The binder, a nanobody, covered a surface of the Pseudoroseomonas antibiotic biosynthesis monooxygenase where helices meet a proline-containing loop and a strand, and where hydrophobic side chains lie among charged ones. All structures were computed, and every effect on binding was judged from a prediction of the interface rather than measured.

Target sequence: MLHVIAEFTARPGQEEALRQALEEVLAPTRAEDGCHEYTLLGDAARPGHLILRETWRDDAALDAHFGQPHMKRLIARFDALLAAPPAIHRLRELG

Starting nanobody: EVQLVESGGGLVQPGGSLRLSCAASGYTILIYPSGWYRQAPGKGREFVAAIDRDGSTNYADSVKGRFTISRDNSKNTVYLQMNSLRAEDTAVYYCAAKLSSDDDYKYWGQGTQVTVSS

Structure prediction before any mutation:
């Protein structure tokens, strides 16, 4: 199992638009082959800082995810929505 | 902060091979297309190869069949395997990334020298 934490920081004034854009990909991503968990979380200390907590079968499933039409559409909006590139951490469970 | 670090360049005889690496940090190669460009002395930068988010590859005509771009997404690293090298392949090779919606490559490595000499 591959665990992923993806962090997104909204441009000032784009916090709600970023949240909505990320929400739009939840259902289609959860339907992808190899997606075990895909949960959108808000950082309580920073309203424009959003996190996806993800679990994937393997690296290949995650790679395929970024080629999906819903992800291509989301990524096309990042320049307008994000203050910085997303931080994506590939993780393995240790406890 | 975005950084691209090329390695693997060197001096090689015609017909030889080299493998270039580009270690990326500050962004993920899963989201942003990466490519290789080269610049010979006195010339502009020339496109060599690119790899898209879905793994699709594209090559300049001058390198097709000899060069292979690949990536290891778990290491956030892009590679260029260069086979059957020729004198005209002599150049500084740059790794580049598009991190905006425009077609502009905004981030470039410092380059690695490839010299093909008999």
């Amino acid at each position: 199992m591959l665990h992923v934490i993806a962090e997104f920081t909204a441009r000032p004034g784009q916090e709600e638009a970023l949240r909505q854009a990320l929400e739009e990909v939840l259902a289609p991503t959860r339907a992808e082959d190899g997606c075990h968990e895909y949960t959108l979380l808000g950082d309580a200390a920073r309203p424009g800082h959003l996190i996806l907590r993800e679990t994937w079968r393997d690296d290949a499933a995650l790679d395929a995810h970024f080629g999906q039409p819903h992800m291509k559409r989301l990524i096309a909006r990042f320049d307008a929505l994000l203050a910085a590139p997303p931080a994506i951490h590939r993780l393995r469970e240790l406890g | 902060e975005v950084q691209l670090v090329e390695s693997g360049g060197g001096l090689v005889q015609p017909g030889g091979s080299l493998r270039l690496s580009c270690a990326a940090s500050g962004y993920t190669i899963l989201i942003y297309p990466s490519g290789w460009y080269r610049q010979a002395p006195g010339k502009g930068r020339e496109f060599v190869a690119a790899i898209d988010r879905d793994g699709s590859t594209n090559y300049a005509d001058s390198v097709k069949g000899r060069f292979t771009i690949s990536r290891d997404n778990s290491k956030n690293t892009v590679y260029l395997q260069m086979n059957s090298l020729r004198a005209e392949d002599t150049a500084v090779y740059y790794c580049a990334a598009k991190l905006s919606s425009d077609d502009d490559y905004k981030y470039w490595g410092q380059g690695t020298q490839v010299t093909v000499s008999s």

Residues were numbered sequentially along each chain, not by an antibody scheme. All mutations were in the binder, and each design was compared with the parent sequence, the best one up to that point.

G26F replaced a CDR1 glycine that only grazed target P85. The variant was predicted to bind worse. It had no reliable pose, so contacts could not explain the loss, although glycine can adopt backbone conformations that phenylalanine resists.

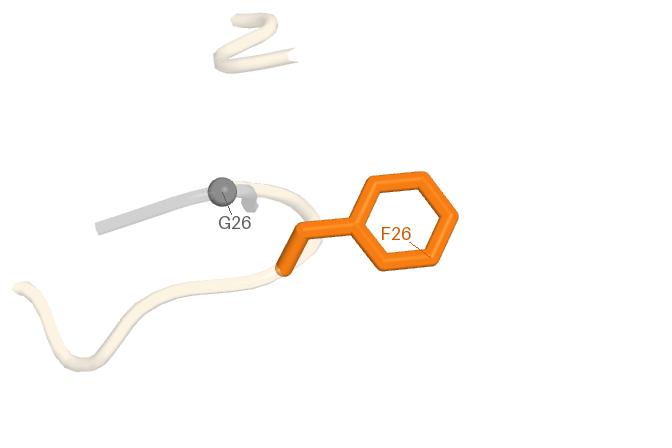
G26F overlaid on the parent pose, with the old residue gray and the new one orange; target residues, blue in other close-ups, are too distant to be drawn. Each close-up shows one of several predicted models, with close polar atoms joined by dashes; the discussion ignores those that don't recur across predictions.

Y27M/I31T/R53F altered three contacts: Y27 rested on target P85, I31 on F66, I75, F78, P86 and I88, and R53 on I75. The combination appeared detrimental to predicted binding, and its placement was uncertain. A polar threonine may have suited the hydrophobic surroundings of position 31 poorly, but its effect was not isolated.

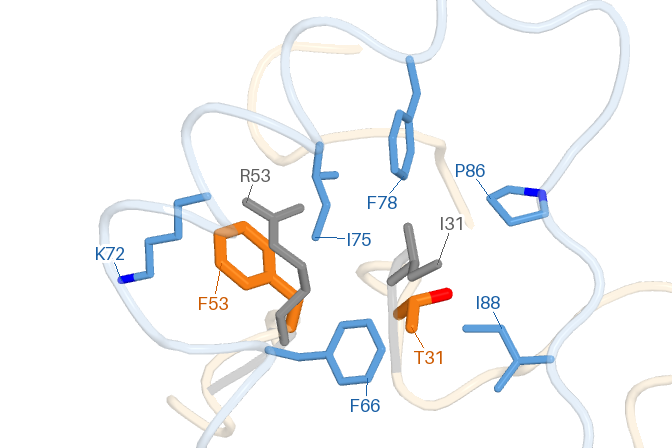
I31T and R53F overlaid on the parent pose, with target F66, I75, F78, P86 and I88.

In P33A/R53T/D102N/K106R, only R53 had a steady partner beforehand, target I75. Predicted affinity improved greatly, and this design became the parent sequence. In CDR3, N102 hydrogen-bonded to target D79, and R106 formed a salt bridge with it despite lying near target R11. Removing a negative charge and supplying hydrogen-bond donors plausibly suited this aspartate, although the mutations were not tested separately. A33 and T53 made no steady contact. Elsewhere, binder V2 and Y107 reached target P85 and L99 reached D79, while binder Y32 left P86 and N73 lost its hydrogen bond to D63.

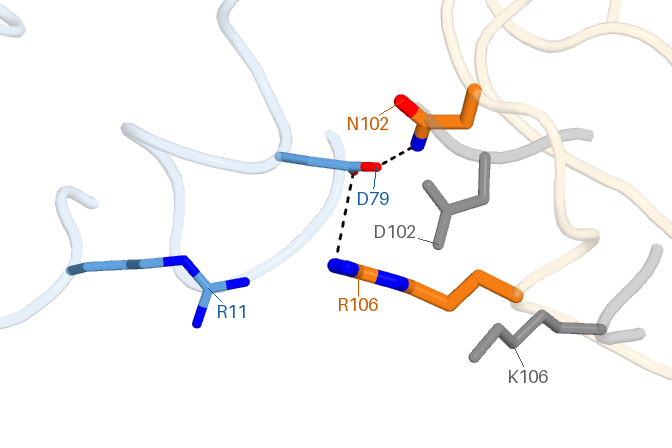
K106R and D102N with target R11 and D79.

L30Y/S34M/S100T changed a CDR1 leucine lying against target D63 and F66, plus two serines without steady contacts. With these mutations in place, predicted binding rose, and all three were carried forward. Y30 spanned target L62, F66, I88 and R90 and hydrogen-bonded to R90, T100 met K72 and I75, and M34 had no steady partner. Binder D52 also gained a salt bridge to target K72, T53 a hydrogen bond to the F66 backbone, and I31 contact with P86. The aromatic ring and the extra threonine methyl probably covered more nonpolar surface.

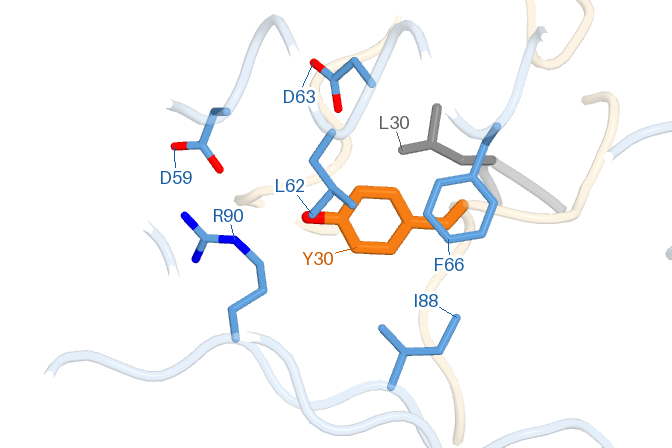
L30Y with target L62, D63, F66, I88 and R90.

Y30V alone removed that ring from target L62, F66, I88 and R90. Engineered into the parent sequence, it greatly loosened predicted binding. V30 reached only F66, and binder T53 stopped packing there, although L99 gained target F78. Valine was presumably too short to span the patch, and its side chain could not hydrogen-bond to R90.

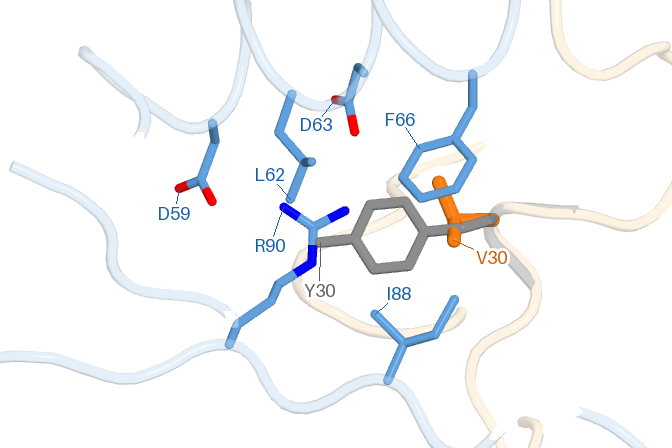
Y30V with target L62, F66, I88 and R90.

Y27F/Y30F/Y32L/L99M changed Y27 on target P85, Y30 on the patch around F66 and R90, Y32 at the edge of P85, and L99 on I75. The modelled interaction lost much of its strength, and no dependable pose emerged. Loss of the Y30 hydroxyl may have contributed, though any of the four mutations could have been responsible.

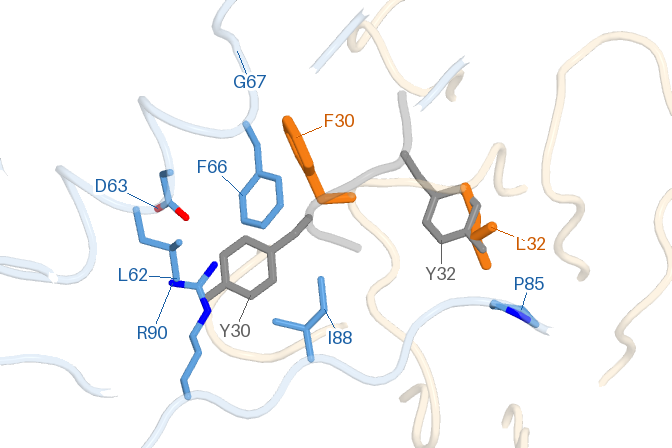
Y30F and Y32L with target L62, F66, P85, I88 and R90.

Y30Q/D54L/R106K replaced the tyrosine bonded to target R90, the CDR2 aspartate that touched G67 and paired with K72, and the arginine paired with D79. This variant was predicted to bind far worse and could not be placed reliably. Disturbing an aromatic contact and two salt bridges together was a likely cause.

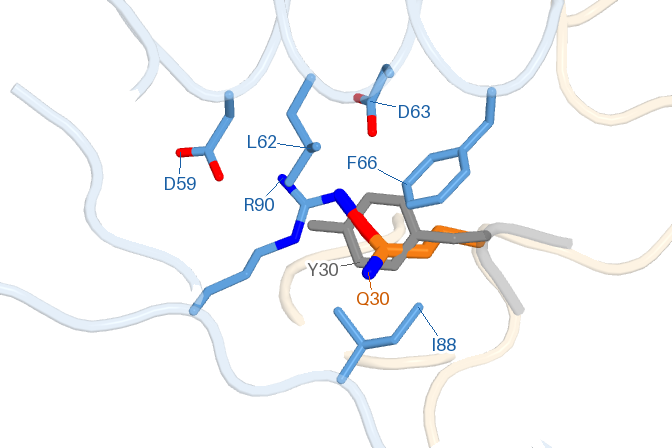
Y30Q with target L62, F66, I88 and R90.

Y32W enlarged a CDR1 residue that merely brushed target P85. It appeared highly detrimental to predicted binding, leaving no trustworthy pose. The marginal original contact did not explain so large a loss; tryptophan may have crowded the interface or reshaped the loop.

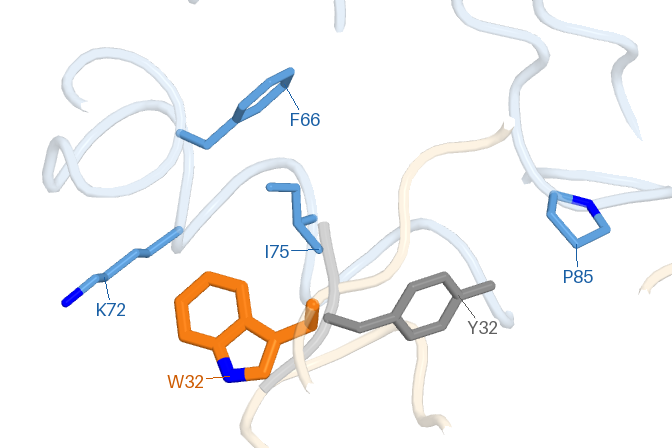
Y32W with target F66, K72, I75 and P85.

I31R/L99N/N102R changed I31 among target F66, I75, F78 and P86, L99 on I75, and N102 at its hydrogen bond to D79. Computed affinity was sharply reduced, and the binding geometry was unresolved. Placing a charge among hydrophobic residues was one plausible cost, alongside changes to both CDR3 contacts.

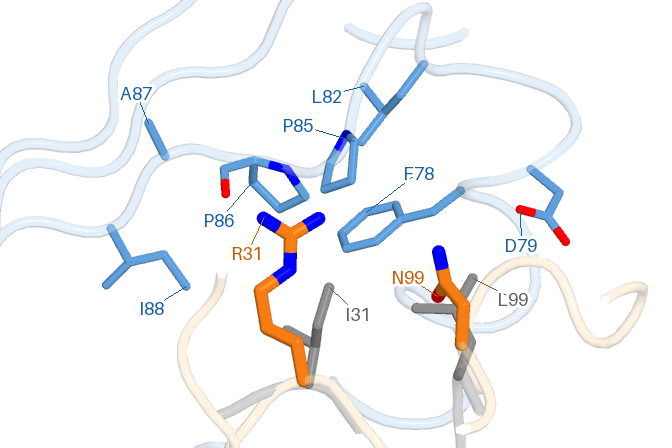
I31R and L99N overlaid on the parent pose, with target F78, D79, P85, P86 and I88.

Y30L/T53R/R106K restored three starting residues where Y30 had bonded to target R90, T53 to the F66 backbone and R106 to D79. With these reversions, predicted binding fell steeply. L30 touched target L62, F66 and R90, and R53 touched F66, but neither kept its hydrogen bond. K106 had no steady contact, N102 lost its bond to D79, and T100 shifted from target K72 and I75 to A76. The remaining packing apparently could not compensate for the lost polar contacts.

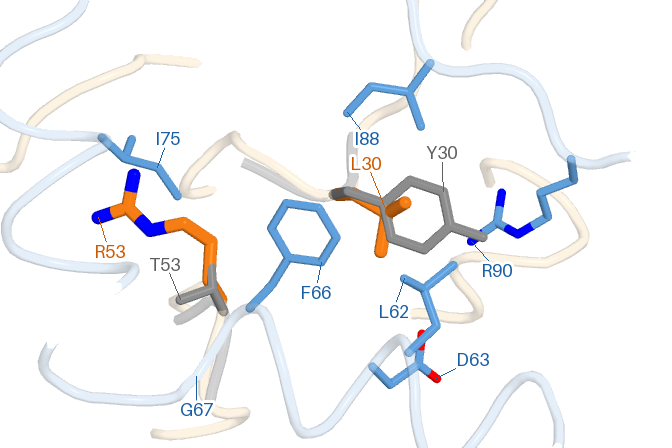
Y30L and T53R with target L62, F66, G67, I75 and R90.

Y30M/I31V/Y32F/S101G altered the two CDR1 residues packed around target F66, along with Y32, which skimmed P85, and S101, which skimmed K72 and A76. Together the mutations loosened predicted binding. M30 kept the tyrosine's packing partners without the R90 hydrogen bond, and V31 lost target F78 and P86, although binder L99 picked up F78. F32 and G101 made little or no contact. The missing bond and shorter side chain at position 31 offered likely explanations.

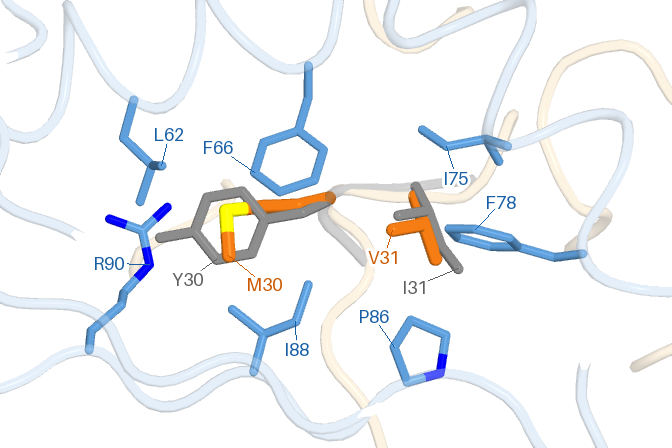
Y30M and I31V with target L62, F66, I75, F78, P86, I88 and R90.

Y27H/Y30N/I31V/L99G shrank the residues on target P85 (Y27), around F66 (Y30 and I31) and on I75 (L99). The modelled interaction was far weaker than that of the parent sequence. N30 still hydrogen-bonded to target R90 but packed only against F66, V31 kept its partners, and G99 just grazed D79. Binder H27 and T100 gained hydrogen bonds, while N102 lost its own. The new bonds seemingly did not make up for reduced hydrophobic bulk.

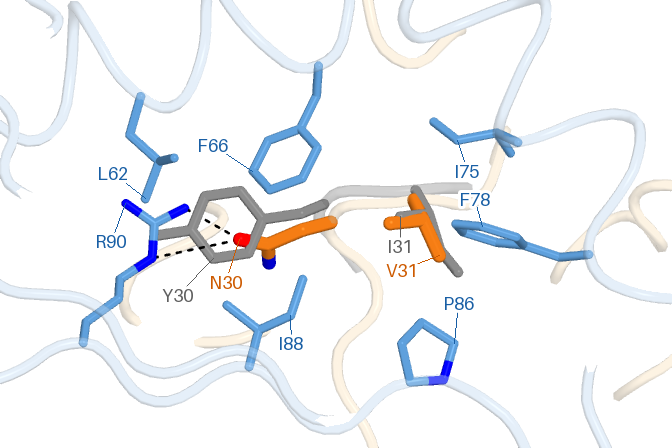
I31V and Y30N with target L62, F66, I75, F78 and R90.

D54S removed the CDR2 carboxylate that lay against target G67 and formed a salt bridge with K72. The variant was predicted to bind far worse, with no well-defined pose. As a single mutation, it suggested that this charge pair mattered even with binder D52 still available to K72.

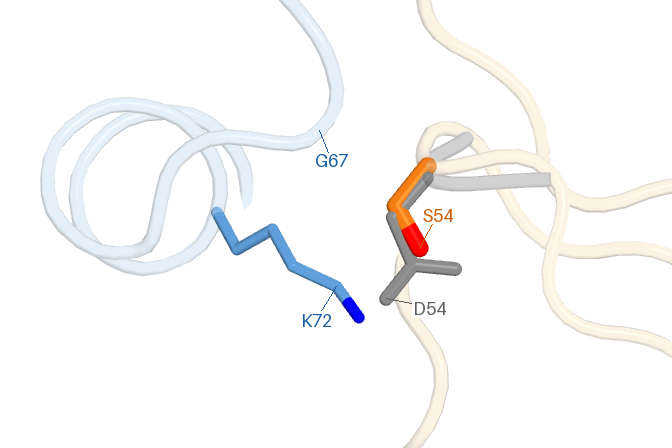
D54S overlaid on the parent pose, with target G67 and K72.

Y30L/T53R/T100S/S101P replaced the hydrogen-bond partners of target R90 and F66, together with T100 on K72 and I75 and S101 at the fringe of K72 and A76. The set appeared strongly detrimental to predicted binding, and no new contacts could be assigned. Lost hydrogen bonds or a proline constraining CDR3 could have contributed.

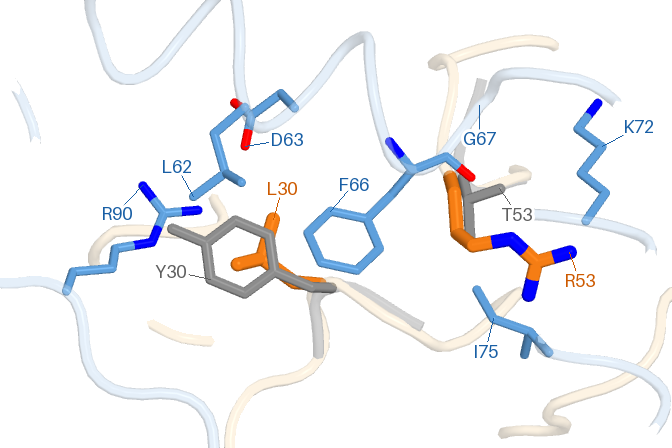
Y30L and T53R with target L62, F66, K72, I75 and R90.

Y30L/T53R/T100A again changed the partners of target R90 and F66 and trimmed the threonine on K72 and I75, leaving S101 intact. Expected affinity was greatly reduced, and the pose was uncertain. Proline was therefore unnecessary for such a loss, which pointed to the shared Y30L/T53R pair without isolating it.

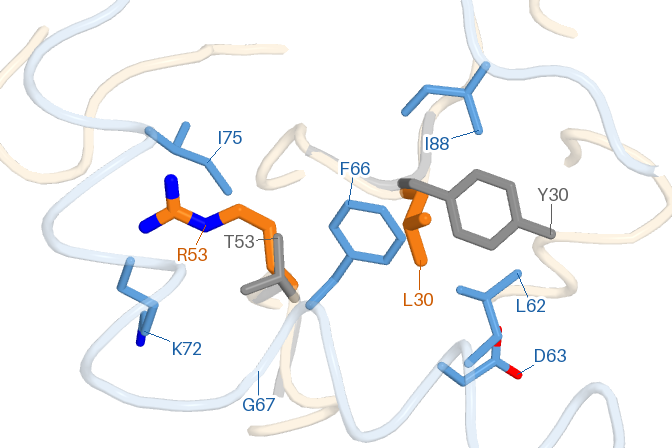
Y30L and T53R overlaid on the parent pose, with target L62, F66, K72, I75 and I88.

L99R put a charge in place of the CDR3 leucine on target I75. With arginine there, predicted binding fell. R99 lay against target I75 and F78 and formed a salt bridge with D79, while binder T100 lost K72. The added contacts did not explain the decline. Partly burying the charge may have cost more than it gained at an aspartate that already had partners.

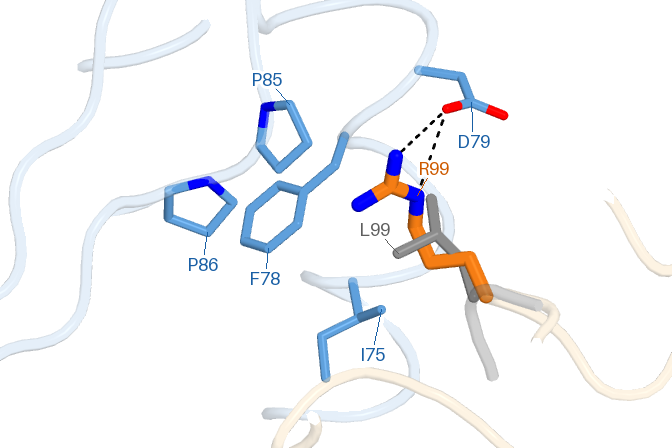
L99R with target I75, F78, D79, P85 and P86.

S101E lengthened a CDR3 residue that scarcely reached target K72 and A76. The mutation tightened predicted binding and was kept in the parent sequence. E101 packed against both residues. Its longer reach probably helped, and its negative charge may have suited the lysine, although no salt bridge was modelled between them.

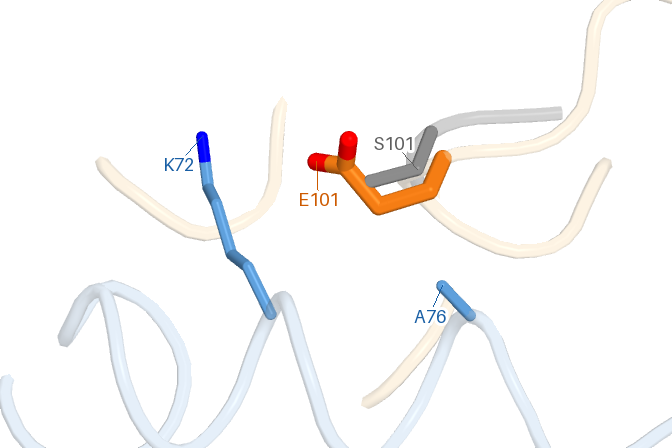
S101E with target K72 and A76.

I31V/Y32D/L99E/E101V changed I31 in the hydrophobic patch, Y32 beside target P85, L99 on I75, and E101 on K72 and A76. The computed interaction lost considerable strength, and no reliable pose remained. A carboxylate facing I75 and the removal of one beside K72 may both have mismatched the surface.

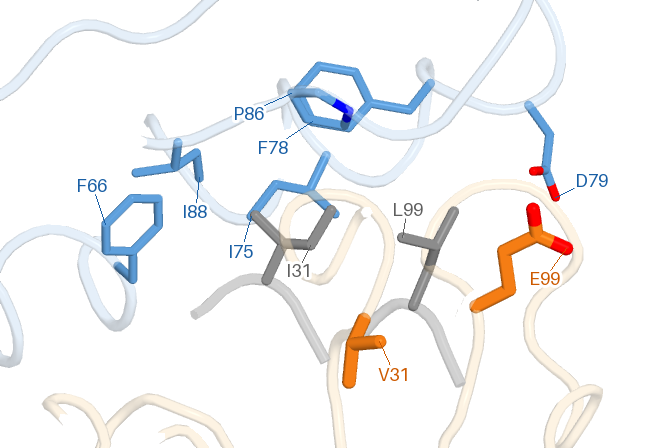
I31V and L99E overlaid on the parent pose, with target F66, I75, F78, D79 and P86.

T53R/T100I/E101G replaced T53 at the backbone of target F66, T100 on K72 and I75, and E101 on K72 and A76. The variant was predicted to bind far worse, and its position on the target was uncertain. Two larger side chains may have fitted poorly, and the more positive net charge may have disfavored K72.

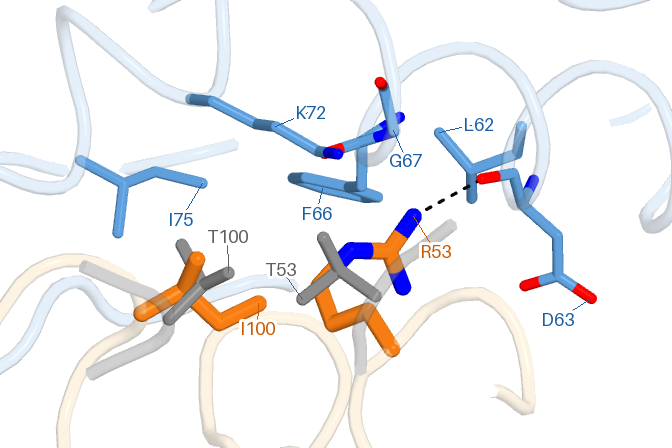
T53R and T100I overlaid on the parent pose, with target F66, G67, K72 and I75.

The best design overall carried L30Y/P33A/S34M/R53T/S100T/S101E/D102N/K106R. It was predicted to bind far better than the starting nanobody, with a confidently modelled interface.

Final sequence: EVQLVESGGGLVQPGGSLRLSCAASGYTIYIYAMGWYRQAPGKGREFVAAIDTDGSTNYADSVKGRFTISRDNSKNTVYLQMNSLRAEDTAVYYCAAKLTENDDYRYWGQGTQVTVSS

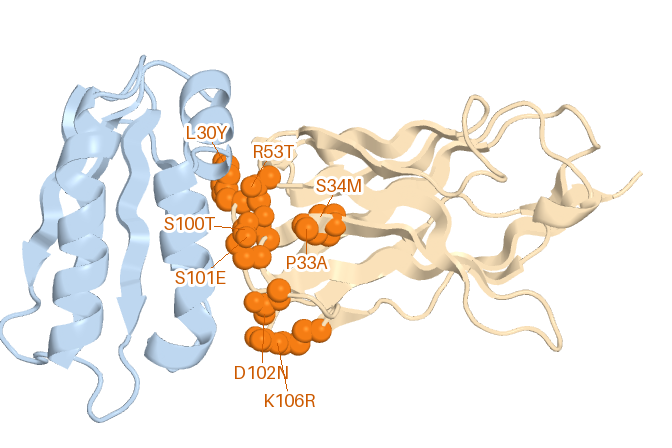
The final complex, with the target pale blue, the binder pale orange and side chains that differ from the start as orange spheres.

The predictions favored a hydrophobic center flanked by matched polar contacts. In CDR1, this meant tyrosine at position 30 to cover target L62, F66 and I88 and hydrogen-bond to R90, isoleucine at 31 against F66, I75, F78 and P86, and tyrosine at 27 on P85 and P86. Binder L99 and T100 covered target I75, while the small, polar T53 bonded to the F66 backbone and framework N73 to D63. Target K72 was best served by acidic binder residues at 52, 54 and 101, and target D79 by asparagine at 102 and arginine at 106.

Single mutations most directly supported Y30, D54, L99 and E101; the other contact preferences rested on combined mutations or modelled contacts alone. The predictions disfavored shrinking position 30, removing the charge at 54, placing charges against the hydrophobic center, and adding aromatic bulk at 26 or 32, even though those two positions hardly met the target.